The target was a DUF5655 domain-containing protein. Its binding site spanned several strands, their adjoining loops and a stretch of helix, mixing tryptophans and valines with threonines, histidines and arginines.

Target sequence: MDRWTVEDALEDSRCGLAVHEAVLAALRTAGPVEVHPTRTQVAYRRRRAFAWLWWPGRWLRHPTADVVLTVSLGRVDDSPRWKEVVHPTRLHWVHHLEVSTAADVDAQVAAWLREAYDRAG

Starting binder, a 79-residue helical minibinder: MNKEEVLKKILNDAWIELYLPLSKELSKKNKKYALKLIKKIAKELLEEGRKKGESVEEIRDKVIDKVDEDFYKYVKKEQ

Co-folded model of the target and the binder:
């Protein structure tokens, strides 16, 4: 079915697989999550994708983080932890979180992931 | 679901999955190309997949996989 694995998508990241497992652990209590890796990213889906993990070194010459966790919310979250928040469509605010270790997926990140999960259902 | 409704669902799902996380990486030119690429590949793979009896989800995932791969090649070529 999948042409690519989570390992393929996160290729040269140091902690990408550990962060992926932490994301799954954070979502365990929210409900079933489909994981879809492609050449460039790992998507976390319910009816639609609501979060993504990706390796910025694939796109950027001098990335500032090992991986980026991207979360789609129905609102702007004003936390200073977000590297960037983008509003690409009327109903989606896409929040980019720079991640250096699996421990960065903490209770606050888990809450954001759960909010996005609930909204995607 | 008729063919037109299936295509619309595939385009929307593919756009959301591929566009939202990379939106800051898209110039206006690359955004236009990504949209054109999604439309082209979705139409082709829907036609082929319906002939083969593939589910909507199977076709959608093939579209997403191929678009992601081809778009990445395009962006790297432009750099």

All structures were predicted and all outcomes computed from their interfaces; nothing was measured. Each variant edited the running best, initially the starting binder.

## Variant 1: positions 22, 64, 72

The edits were leucine 22 to isoleucine, isoleucine 64 to valine and tyrosine 72 to arginine. Binder Tyr72 had rested against target Arg39, Thr40, Arg58 and Trp59.

The modelled interaction got much weaker. Binder Arg72 lost the tryptophan contact and brought positive charge near both target arginines, probably causing repulsion.

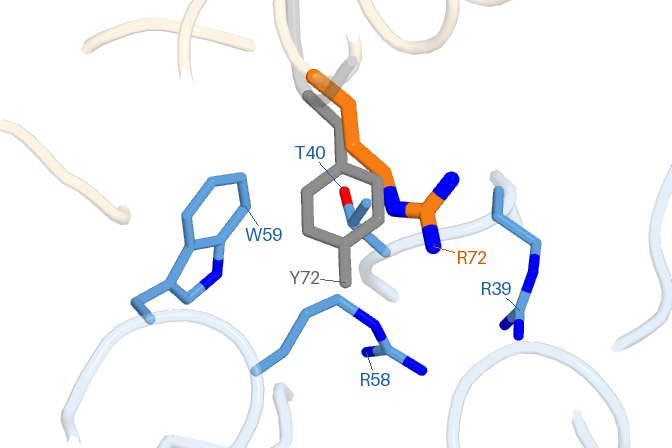
Tyrosine 72 (gray) to arginine (orange), with target Arg39, Thr40, Arg58 and Trp59 (blue). In every panel, a dashed line is a polar contact in that particular model; a bond that most other predictions lack is treated as absent in the text.

## Variant 2: positions 17, 25, 69

This variant changed glutamate 17 to glutamine, glutamate 25 to alanine and glutamate 69 to arginine. Binder Glu17 and Glu69 had formed salt bridges with target Arg45 and Arg3, respectively.

It was inferior by the score. Binder Gln17 hydrogen-bonded to target His36 and Arg45, while binder Arg69 found no lasting partner. A neutral amide may have been a poor substitute for the charge at 17.

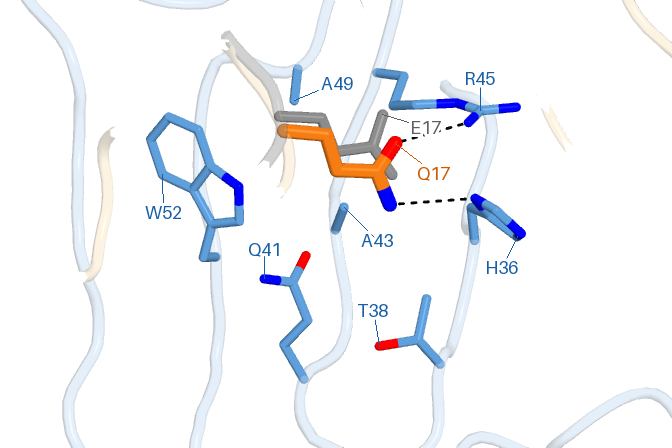
Glutamate 17 to glutamine, with target His36, Gln41, Arg45 and Trp52.

## Variant 3: positions 26, 27, 69

Next came leucine 26 to phenylalanine, serine 27 to leucine and glutamate 69 to serine. Of these binder residues, only Glu69 had consistently touched the target, at Arg3 and Trp4.

The modelled interaction got stronger, and all three edits entered the running best. Binder Phe26 lay against target Trp59, and binder Ser69 hydrogen-bonded to target Arg39. Either the aromatic packing or the new bond could have helped, but no edit was tested alone.

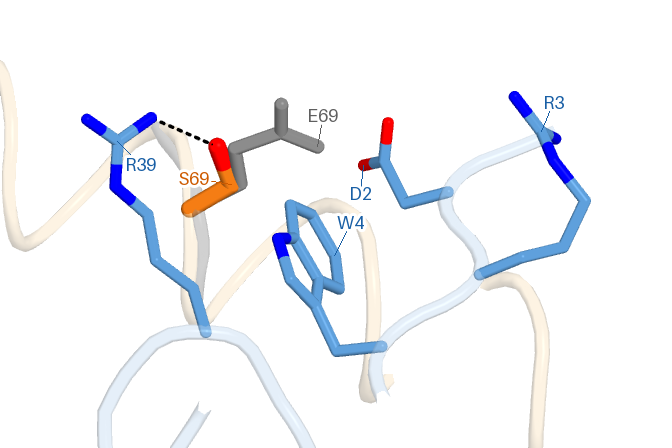
Glutamate 69 to serine, with target Arg3, Trp4 and Arg39.

## Variant 4: positions 23, 62, 68

The edits were serine 23 to arginine, lysine 62 to phenylalanine and aspartate 68 to serine. Binder Asp68 had hydrogen-bonded to a target loop, through Thr38, Thr40 and the backbone of Arg39 and Thr40.

By the score, this was far inferior. Binder Ser68 only grazed the loop, a loss that apparently outweighed a new salt bridge from binder Arg23 to target Glu84.

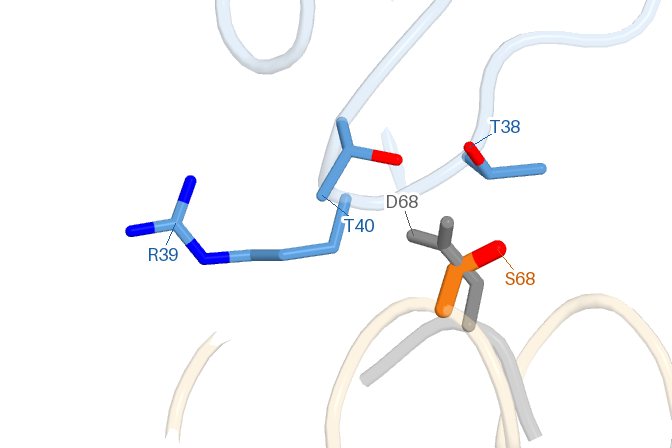
Aspartate 68 to serine, with target Thr38, Arg39 and Thr40.

## Variant 5: positions 17, 65, 75

This variant combined glutamate 17 to glutamine, aspartate 65 to phenylalanine and valine 75 to isoleucine. The old residues had contacted target Arg45, His36 and Trp59, respectively.

A much weaker modelled interaction resulted. The binder shifted, and its Phe65 met target Met1, Asp2 and Trp4. Losing the histidine hydrogen bond may have compounded the loss of charge at 17.

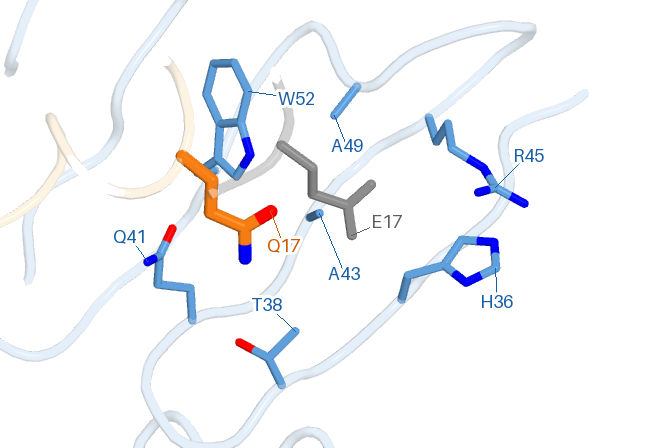
Glutamate 17 to glutamine, with target Gln41, Arg45 and Trp52.

## Variant 6: positions 17, 26, 62

Here the edits were glutamate 17 to tyrosine, phenylalanine 26 to methionine and lysine 62 to valine. Binder Glu17 had paired with target Arg45, and binder Phe26 with target Trp59.

The variant proved inferior by the score. Binder Tyr17 fitted against target Ala43, Ala49 and Trp52 without a salt bridge, and binder Met26 made no stable contact. Both losses plausibly contributed.

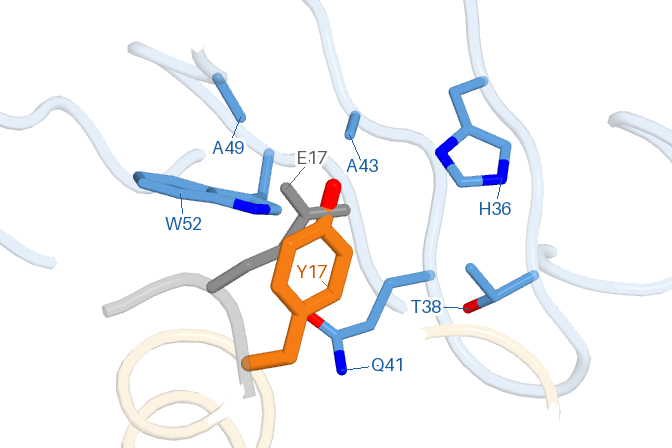
Glutamate 17 to tyrosine near target Ala43, Ala49 and Trp52, with the old binder overlaid on the new pose.

## Variant 7: positions 20, 66, 72

This variant changed leucine 20 to phenylalanine, lysine 66 to glutamine and tyrosine 72 to phenylalanine. Binder Leu20 had nestled against target Pro88, His92 and Val94.

The modelled interaction was about as strong as before, so the running best stayed. Binder Phe20 added target Trp52 and Thr89 to those contacts. Binder Phe72 kept the tyrosine's partners, suggesting that the ring mattered more than the hydroxyl.

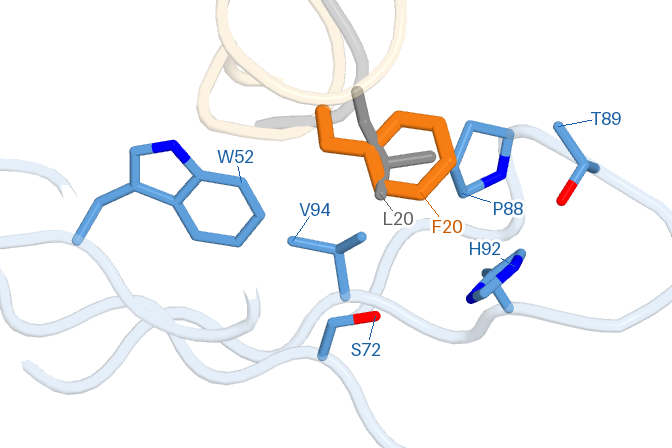
Leucine 20 to phenylalanine, with target Trp52, Pro88, His92 and Val94.

## Variant 8: positions 20, 62, 68

Leucine 20 to phenylalanine returned, with lysine 62 to glutamate and aspartate 68 to tyrosine. Binder Asp68 had held the target's Thr38–Thr40 loop.

The result was far inferior by the score. The binder moved, its Phe20 meeting target Trp59 and its Tyr68 hydrogen-bonding to target Gln41. Since Phe20 had been tolerated earlier, the lost aspartate bonds seemed the likelier cause.

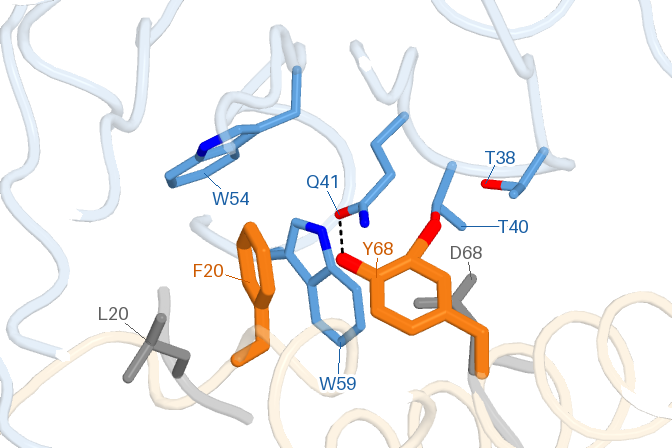
Leucine 20 to phenylalanine and aspartate 68 to tyrosine near target Thr40, Gln41 and Trp59, with the old binder overlaid on the new pose.

## Variant 9: positions 26, 60, 68

The edits were phenylalanine 26 to tyrosine, arginine 60 to methionine and aspartate 68 to methionine. The old residues had faced the target's Trp59, like-charged Arg45 and threonine loop, respectively.

The modelled interaction weakened greatly. In an altered pose, binder Tyr26 touched target Leu60 and binder Met68 touched target Trp59. Methionine could not replace the carboxylate's hydrogen bonds, probably outweighing any relief from repulsion.

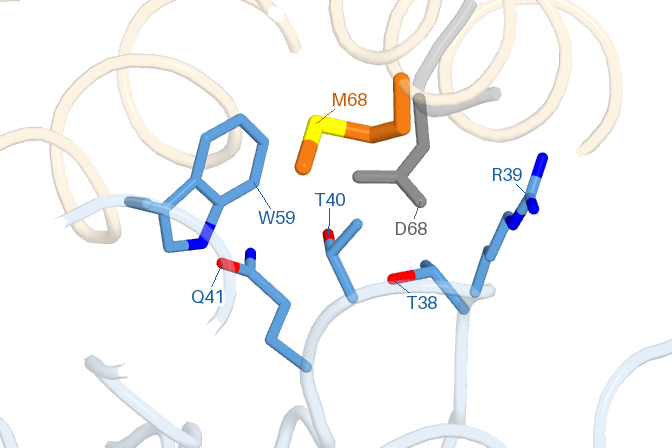
Aspartate 68 to methionine, with target Thr38, Thr40 and Trp59.

## Variant 10: positions 20, 23, 61

Next were leucine 20 to glutamate, serine 23 to arginine and aspartate 61 to arginine. Binder Leu20 had covered the patch around target Val94, and binder Asp61 had paired with target Arg45.

The score rated this far inferior. Binder Arg61 formed a salt bridge with target Glu34, and binder Arg23 bonded to target Thr40 and Gln41. Binder Glu20, however, scarcely reached the largely nonpolar patch, which probably disfavored a charge.

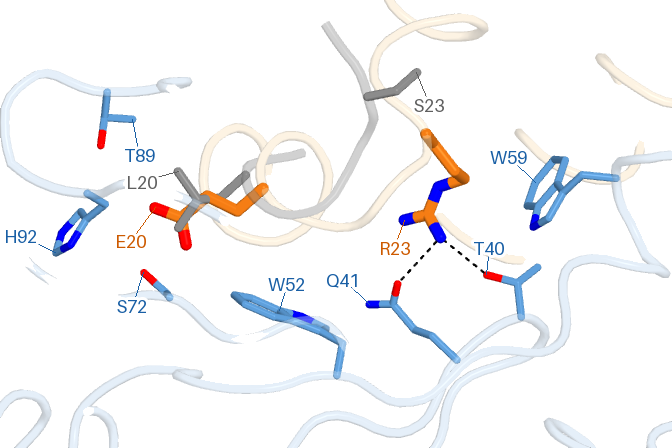
Leucine 20 to glutamate and serine 23 to arginine, with target Thr40, Gln41, Trp59 and His92.

## Variant 11: positions 21, 23, 68

This variant changed proline 21 to isoleucine, serine 23 to threonine and aspartate 68 to glutamate. Binder Pro21 had touched target Trp52, while binder Asp68 gripped the threonine loop.

The modelled interaction became much weaker. Binder Ile21 met target Gln41 instead, and binder Glu68 bonded to both threonines but not the loop's backbone. The longer acid may have fitted poorly, though removing proline could also have mattered.

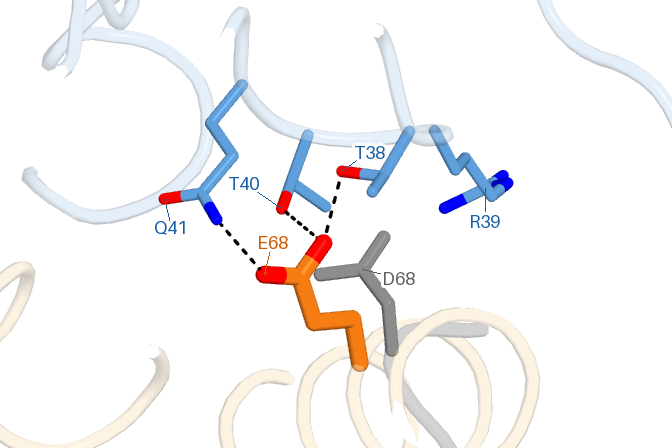
Aspartate 68 to glutamate, with target Thr38, Arg39, Thr40 and Gln41.

## Variant 12: positions 17, 21, 60

The edits were glutamate 17 to aspartate, proline 21 to alanine and arginine 60 to asparagine. Binder Glu17 had reached target Ala43, Ala49 and Arg45.

This was greatly inferior by the score. The binder repositioned, with its Ala21 on target Trp59. Its Asp17 bonded to target Gln41 and Trp52 but lacked the salt bridge, suggesting that reach mattered alongside charge.

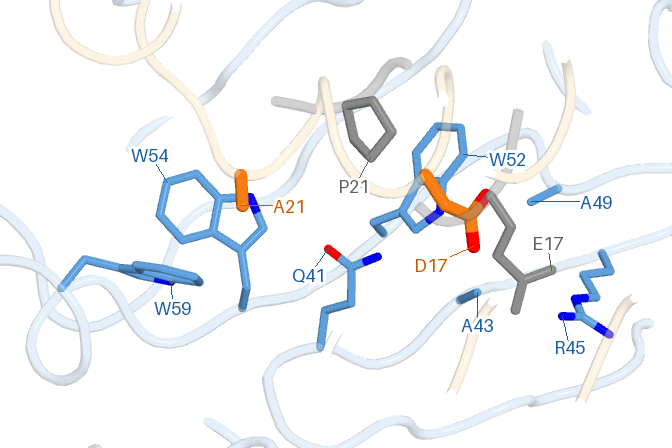
Glutamate 17 to aspartate and proline 21 to alanine, with target Gln41, Arg45, Trp52 and Trp59.

## Variant 13: positions 18, 20, 60

This variant combined leucine 18 to tyrosine, leucine 20 to valine and arginine 60 to leucine. Binder Leu18 had brushed target Gln41, and binder Leu20 had occupied the target's Val94 patch.

The modelled interaction got far weaker. Binder Tyr18 only skimmed target Trp59, and neither other new residue held a contact. Valine was perhaps too short for the patch.

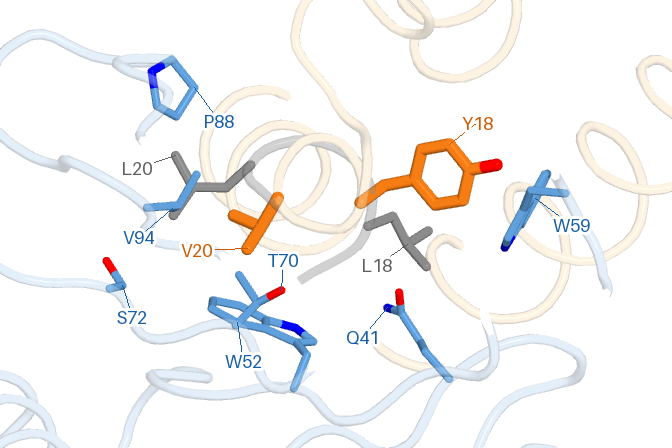
Leucine 20 to valine and leucine 18 to tyrosine, with target Gln41, Trp59, Pro88 and Val94.

## Variant 14: positions 17, 66, 69

Here the edits were glutamate 17 to leucine, lysine 66 to aspartate and serine 69 to threonine. Binder Glu17 and Ser69 had engaged target Arg45 and Arg39, respectively.

By the score, the variant was far inferior. The binder settled differently, and although its Asp66 paired with target Arg3, its Leu17 and Thr69 made only glancing contacts. Removing the glutamate likely cost an anchor.

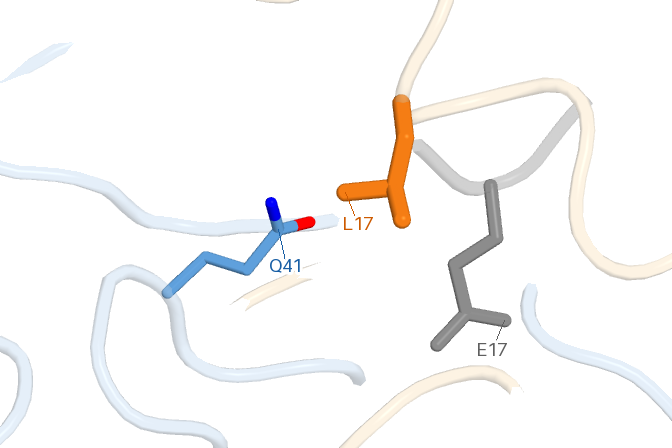
Glutamate 17 to leucine near target Gln41, with the old binder overlaid on the new pose.

## Variant 15: positions 22, 24, 50

The edits were leucine 22 to lysine, lysine 24 to serine and arginine 50 to phenylalanine. None of the old residues had a persistent target contact in the running best.

This variant was superior by the score and became the running best. Binder Lys22 hydrogen-bonded to target Thr40 and Gln41, binder Ser24 touched target His96, and binder Phe50 had no steady partner. Closer engagement of the binder's loop probably helped, although its Ser69 lost the bond to target Arg39.

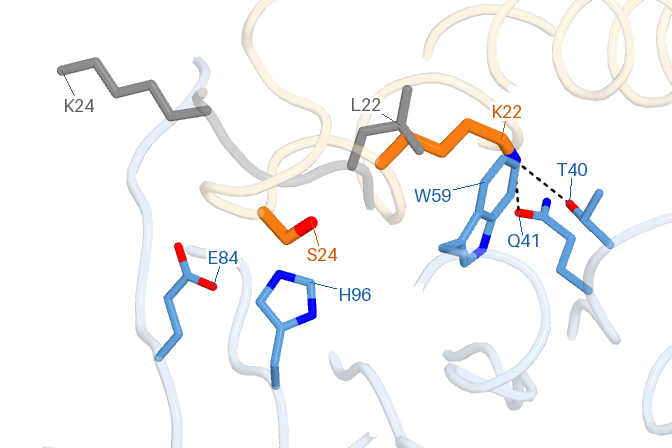
Leucine 22 to lysine and lysine 24 to serine, with target Thr40, Gln41 and His96.

## Variant 16: positions 20, 21, 76

This variant changed leucine 20 to valine, proline 21 to methionine and lysine 76 to arginine. Binder Leu20 and Pro21 had both leaned on target Trp52.

The modelled interaction weakened sharply. The binder shifted, placing its Val20 against target Trp52 and Thr70 and its Met21 against target Trp59, while its Glu17 lost contacts. The leucine–proline pair may have held the interface in register.

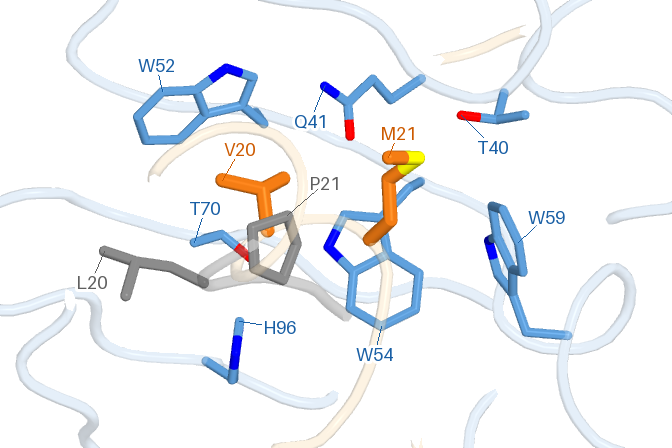
Leucine 20 to valine and proline 21 to methionine near target Trp52, Trp59 and Thr70, with the old binder overlaid on the new pose.

## The design and its lessons

The best design overall was variant 15, which also carried the edits of variant 3.

Final sequence: MNKEEVLKKILNDAWIELYLPKSSEFLKKNKKYALKLIKKIAKELLEEGFKKGESVEEIRDKVIDKVDSDFYKYVKKEQ

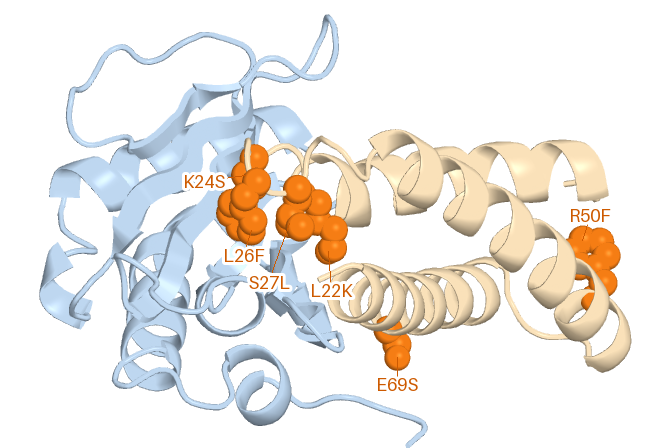
The final complex, with the target pale blue, the binder pale orange and side chains changed from the start as orange spheres.

Because edits came in groups, individual roles remained inferences. The predictions favored two acidic binder anchors of particular lengths: glutamate at 17 for target Arg45, and aspartate at 68 for the target's Thr38–Thr40 loop. They also favored leucine or phenylalanine at 20 for the target's Val94 patch, proline at 21 against target Trp52, and aromatic rings at 26 and 72 around target Trp59. Lysine at 22, donating hydrogen bonds, and a small serine at 24 accompanied a further predicted gain.

The predictions argued against resizing or neutralizing either anchor, shortening or charging position 20, replacing proline 21, and placing positive charge at 72 beside the target's arginines. New salt bridges elsewhere did not make up for losing the central contacts.